Designing a minibinder against a DUF3168 domain-containing protein

A tryptophan in a loop, with a lysine next to it, marks the binding site on this DUF3168 domain-containing protein from Flavobacteriaceae. The site also takes in nearby strands and a positively charged stretch near the N terminus. The starting design, a 93-residue minibinder, meets it mainly through helix 4, with some help from helix 1. All structures and outcomes here are computed rather than measured, with changes in binding reflecting how a structure prediction model rates each variant's interface.

Target sequence: MSVRKKIHDPIAAQLTSMETFTMVDMWKAQLTPSKNSFKAGFPAAFISIGNIAWEDGINNAKEGSVTVNVYLFFDKYGDTFETAVDKEESFSIMETMEAASEKIHWLEDEVFSEITQTAEVDLTERYGRPAYMLSFSTLVYKQIKPTVHVY

Starting binder: SLDQVADYMTEVTDLIDKEEDPKRVEALIKAILDILNAYGSPSVNLTISYVEKANAYFEAYLRTGDEDDLDEAQNYMINALEEVYLVIEALNN

Predicted starting complex, target first:
């Protein structure tokens, strides 16, 4: 199992345990500003594991720093002018974001250190629907596998 | 077209995720590069770079069986997909 899957799976399990999202999946650009229709349903969470900046460690080990971005998409319109309805839904969305952050913040295991939230970004203007990105950082660890005769 | 490139990239990421049909993955990557190279604009240079990195890691995976190489190939293909969508959006604006 790859290091990225070892990071992804515990985060996905935490988000799934909230029973809030109709979909929790790996981010594969399933939505873009120009293609934001979505059949699977909302709310949806997508986990992006960024490039890992690996450094050599001790005893055939590597340590890497990585950014994890969790995209949250909600089903309320390209039209944002219904302020009274949007206010109540905005509070529900904020509660969902806070709960997701609490499920992920300080999560750790043998492969990654305590995950720490670094940012919260409102992407609603970009996507034309309620959309948010929760950013986190962590350190990840990989043992250098035994030689596999590749010369 | 760039829309067809994005569809191919999506299929590549799905096939890699399922660990299925590596010959089709290789064929799709070749088709992606053929279309991007024929497009002939600097606007796709970064996209081409990401696809070439994805291909290099995918070929390494085929030789080594290292799942971290496969995952890097997928990550670079997702980066390429995001980049090509930015190019498409720029053309529509």

Each variant makes one mutation in the incumbent, the best binder so far, which at first is the starting design.

K53→Q, in helix 3, leaves predicted binding about the same and is not kept. Neither lysine nor glutamine makes lasting contact with the target, which probably explains why the charge matters little. Elsewhere, binder D68 stops packing against target K142.

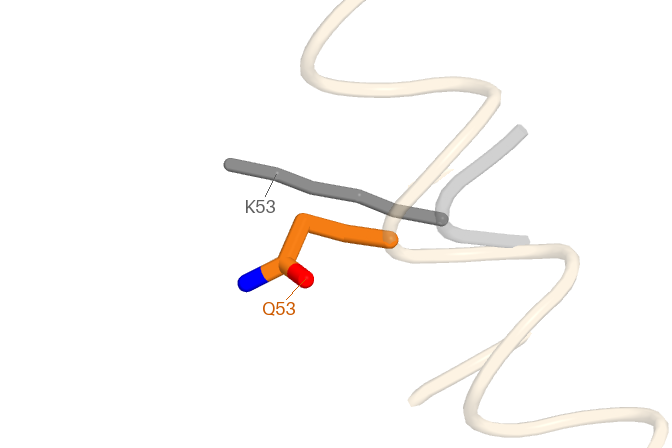
K53→Q, with the old side chain in gray and the new in orange; target residues, blue in close-ups, are too distant to be drawn here. Here and below, any dashes link polar atoms that lie close in one sampled model; the discussion ignores those that don't recur across predictions.

E89→M, near the end of helix 4, is computed to be neutral, so the incumbent stays. The glutamate lies against target P33 and S34 and hydrogen-bonds to S34, while methionine keeps only the P33 contact. That hydrogen bond appears dispensable.

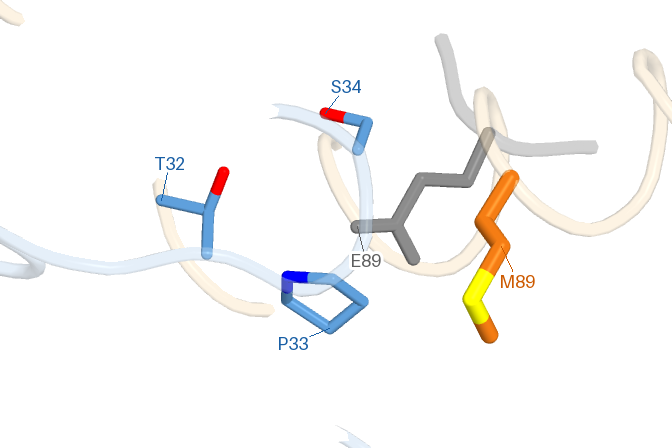
E89→M beside target T32, P33 and S34.

With L86→Q, also in helix 4, the variant is expected to bind about as well as the incumbent and is set aside. Both side chains only graze target R126, so a polar amide seems to have little to gain here.

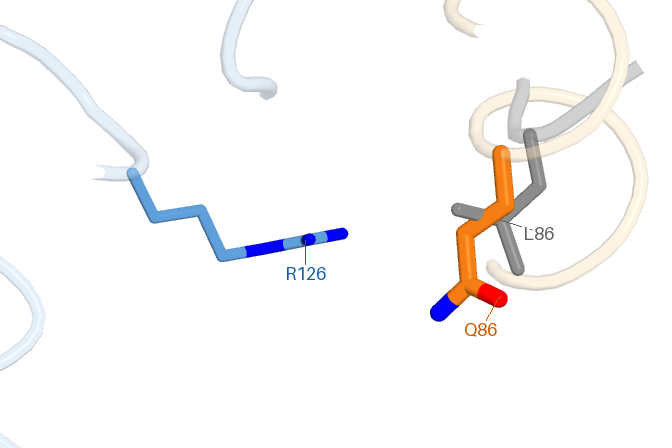
L86→Q with target R126.

T13→I, in helix 1, makes predicted binding stronger, and this variant becomes the incumbent. Threonine hardly reaches target K28, whereas isoleucine packs against it. Lysine has a long hydrocarbon stem beneath its charge, which plausibly suits the larger, nonpolar neighbor. The gain comes even though binder D14 loses its salt bridge to that lysine.

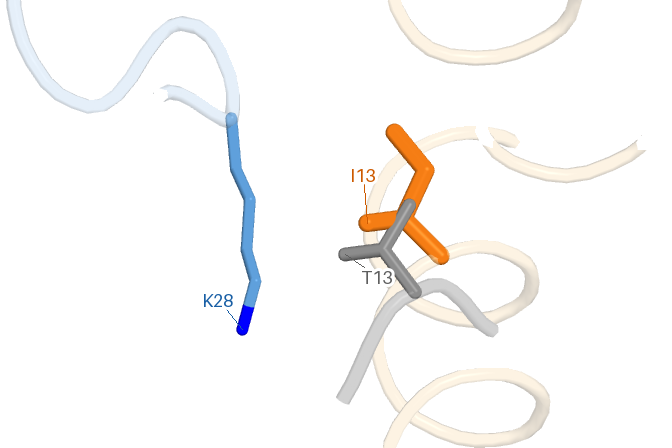
T13→I with target K28.

D17→E, a turn further along helix 1, has no appreciable effect on predicted binding and is not adopted. Either acid forms a salt bridge with target K28. The longer glutamate also approaches the like charge of target D25, without an evident net cost.

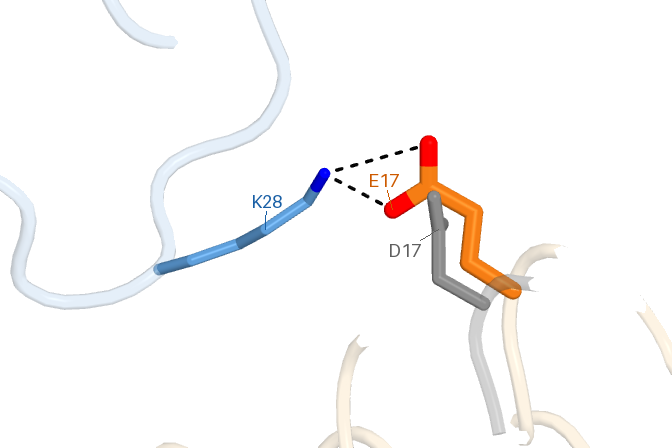
D17→E next to target K28.

I78→V, in the middle of helix 4, is predicted to bind much as the incumbent does, and isoleucine stays. Valine rests against target K28 just as isoleucine does, suggesting that the smaller branched side chain supplies the packing that matters.

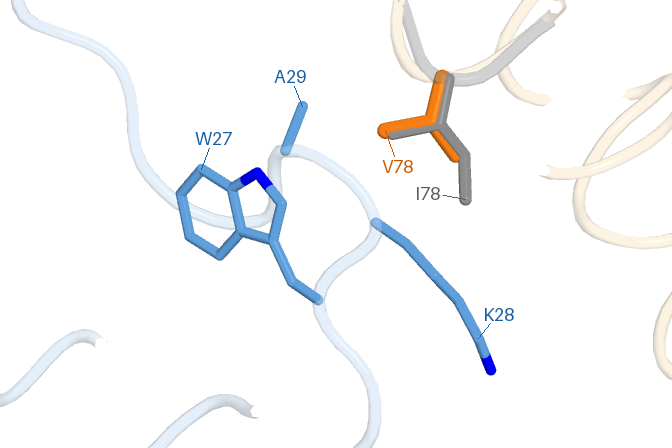
I78→V with target W27, K28 and A29.

E82→S, in helix 4, is computed to be unfavorable and is dropped. The glutamate hydrogen-bonds to target W27, the loop tryptophan, but serine only brushes W27 and A29. A carboxylate is a good acceptor for the indole NH, and serine is probably too short to take its place.

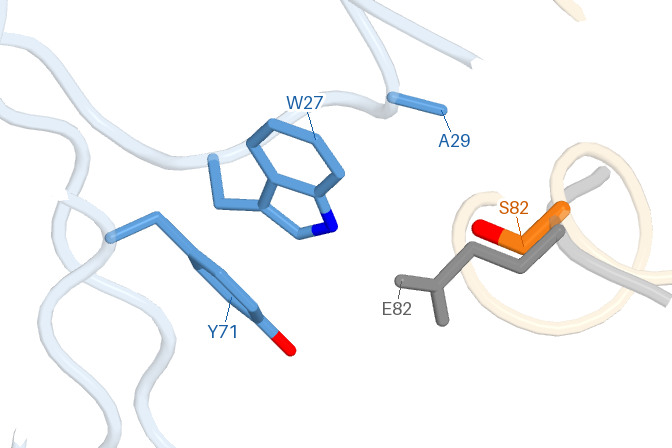
E82→S among target W27, A29 and Y71.

After L86→G, predicted binding is essentially unchanged, and the incumbent stands. Removing the side chain ends the glancing contact with target R126. Since glutamine is tolerated too, this leucine likely adds little to the interface.

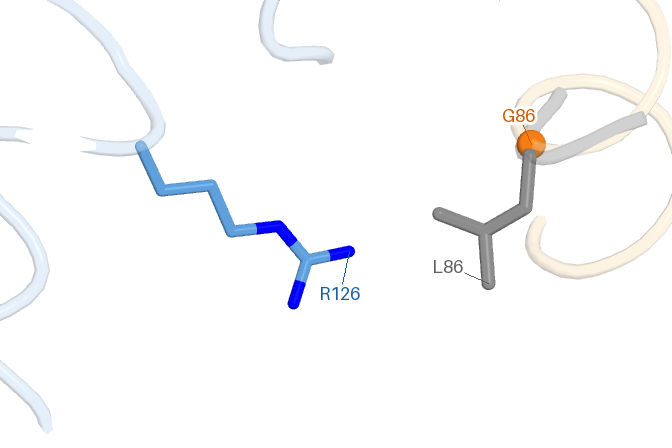
L86→G near target R126.

The Y85→V variant is expected to be a weaker binder and is discarded. On helix 4, the tyrosine spans target loop residues A29 and T32, while valine reaches only T32. The smaller covered surface may explain the result, although binder E67 and D71 also lose their packing against target S2.

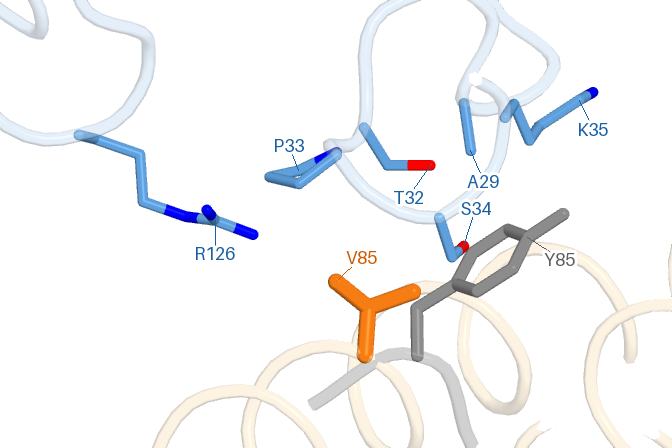
Y85→V with target A29, T32, P33, S34, K35 and R126.

With E72→F, early in helix 4, the design is predicted to bind more weakly, so glutamate is retained. The acid forms a salt bridge with target R4 and a hydrogen bond with target N51. Phenylalanine instead lies against both and against target I52. Nonpolar contact seems a poor substitute on this polar patch, even though binder D71 and N75 pick up polar interactions with target R4.

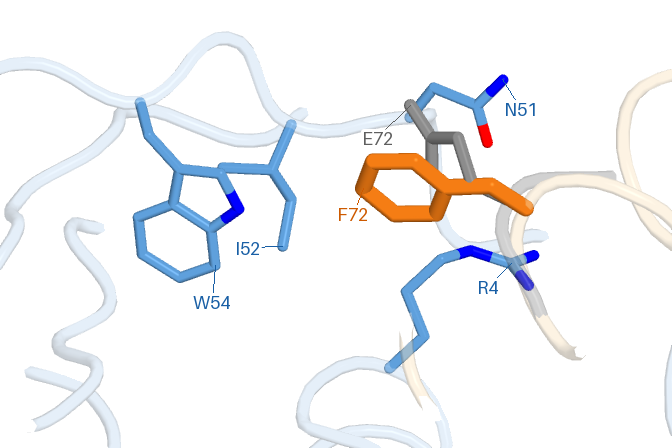
E72→F with target R4, N51, I52 and W54.

For I78→Y, predicted binding is far weaker, and the variant is rejected. Isoleucine sits against target K28, but the tyrosine variant cannot be placed on the target reliably, so its contacts are unknown. The large ring may crowd the target loop, though that remains a guess.

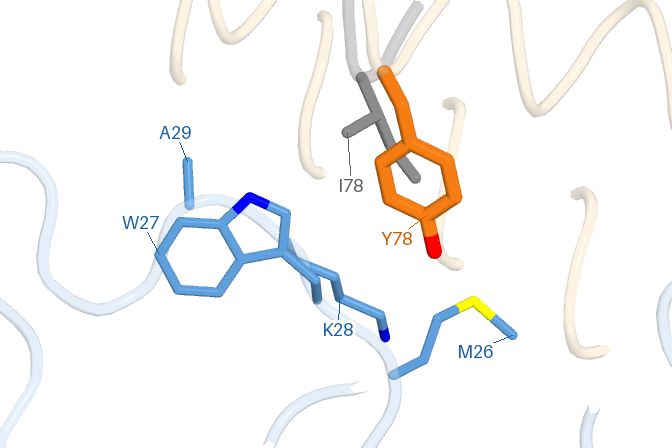
I78→Y with target M26, W27, K28 and A29.

I78→L is computed to be unfavorable and is not carried forward. Leucine keeps the contact with target K28 and adds one with W27, and new salt bridges appear elsewhere, so the contacts do not explain the loss. Taken with the valine and tyrosine results, it suggests that this position prefers a compact side chain that branches close to the backbone.

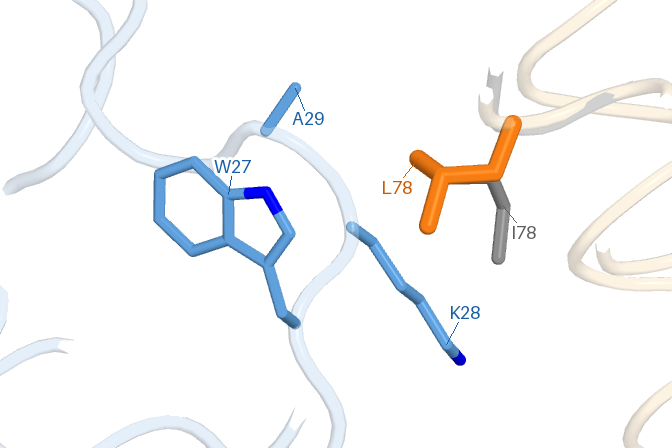
I78→L beside target W27, K28 and A29.

N79→Q, in helix 4, makes little difference to predicted binding, leaving the incumbent in place. Both amides hydrogen-bond to target N51, so this contact apparently accommodates an extra methylene without benefiting from it.

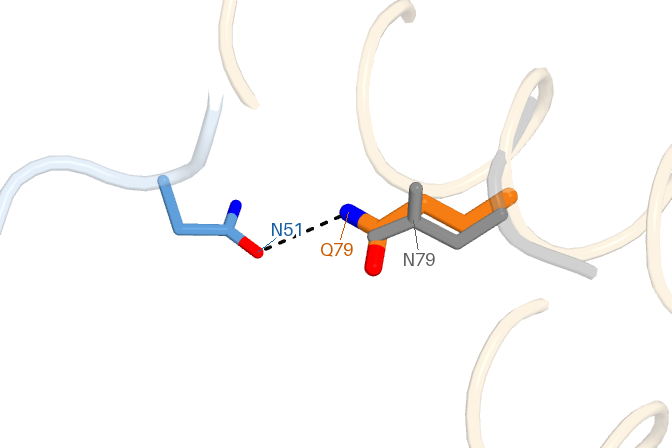
N79→Q with target N51.

E67→S, at the start of helix 4, is computed to be neutral and is not kept. Glutamate hydrogen-bonds to the backbone of target M1 and leans on S2, while serine hydrogen-bonds to the backbone of S2. One polar contact with the target's N terminus seems to serve about as well as another.

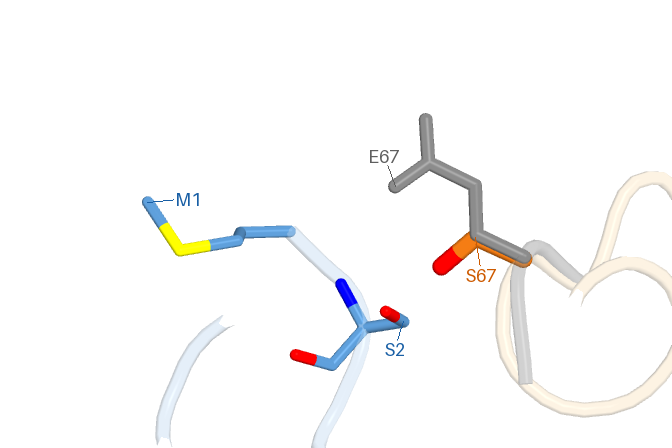
E67→S with target M1 and S2.

The N75→H variant is predicted to bind far more tightly and becomes the incumbent, with T13→I carried along. At this helix 4 position, asparagine packs against target R4 and hydrogen-bonds to N51. Histidine preserves both interactions, settles against target G50 and adds a hydrogen bond to the backbone of target I49. Glycine leaves the nearby main chain accessible, and a flat ring with polar nitrogens can both cover it and bond to it, which probably accounts for the gain. Elsewhere, binder E89 gains a salt bridge with target R126, while binder E67 loses contacts with target M1 and S2, and binder Y76 with target N51.

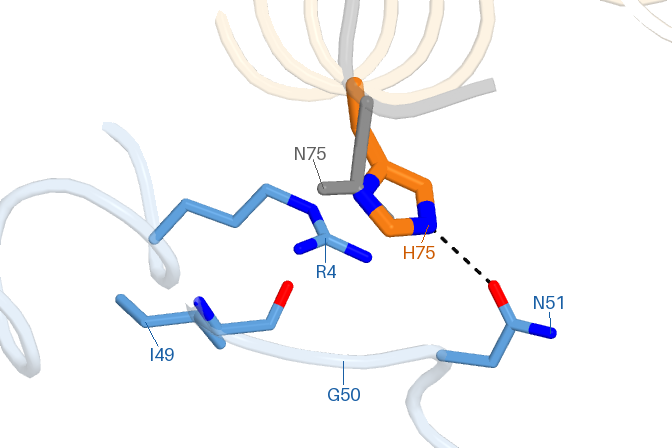
N75→H with target R4, I49, G50 and N51.

D68→W, near the start of helix 4, makes predicted binding much weaker, and aspartate stays. The acid touches target S2, hydrogen-bonds to the backbone of V3 and forms a salt bridge with K142. Tryptophan lies against target V3 and K142 but makes neither polar interaction. A small acid likely suits this spot because it can engage a backbone NH at the start of the target helix and a lysine at once.

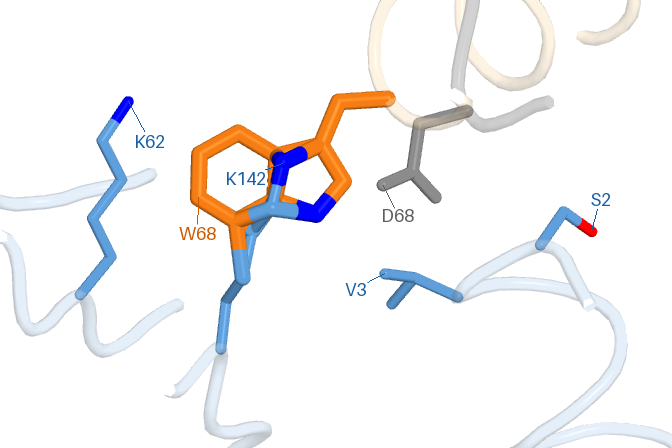
D68→W with target S2, V3, K62 and K142.

D71→E, a turn along the same helix, is expected to give a weaker binder and is not adopted. Both acids pack against target S2 and R4, but only aspartate hydrogen-bonds to S2. With the charge unchanged, the likely problem is that the longer side chain moves the carboxylate out of position.

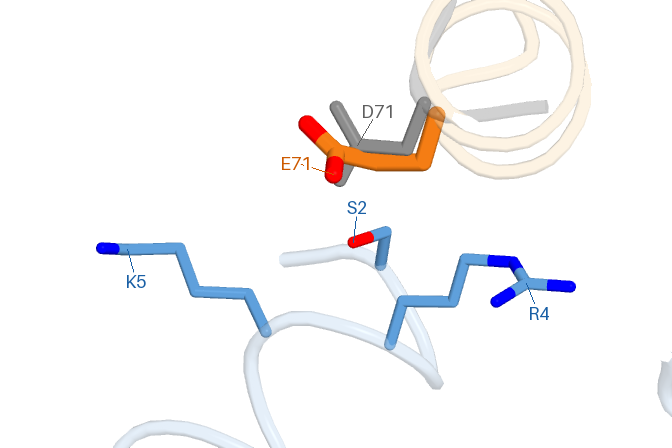
D71→E with target S2, R4 and K5.

The best design overall carries T13→I and N75→H. It is predicted to bind far more tightly than the starting design, and its interface is modelled with confidence.

Final binder: SLDQVADYMTEVIDLIDKEEDPKRVEALIKAILDILNAYGSPSVNLTISYVEKANAYFEAYLRTGDEDDLDEAQHYMINALEEVYLVIEALNN

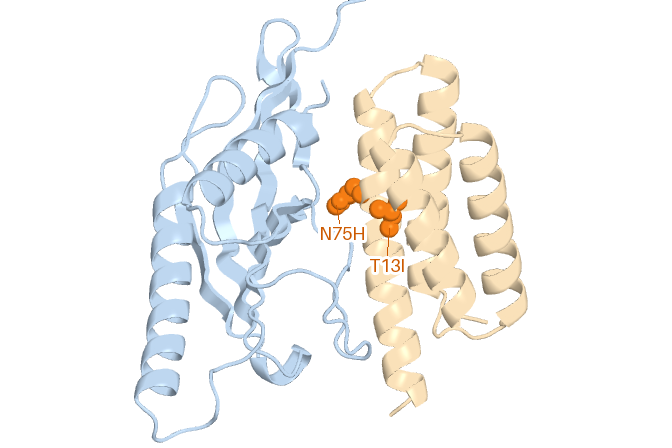
The final complex, with the target in pale blue, the binder in pale orange and the side chains from T13→I and N75→H as orange spheres.

The predictions favor a binder helix that matches the target's polar groups closely. Histidine at binder position 75 brings the largest gain, apparently by reaching the target backbone around I49 and G50. The acids around it are best retained: binder D68 for target V3 and K142, the short D71 for target S2, E72 for target R4, and E82 for target W27. Along the tryptophan's loop, the predictions favor nonpolar packing, with binder I13 and either isoleucine or valine at 78 against target K28, and the broad ring of binder Y85 over target A29 and T32.

Binder positions 17, 53, 67, 79, 86 and 89 tolerate the mutations tried but gain nothing from them. The changes to avoid, as far as the predictions go, are aromatic rings in place of the acids at 68 and 72, a longer acid at 71, short side chains at 82 and 85, and leucine or tyrosine at 78.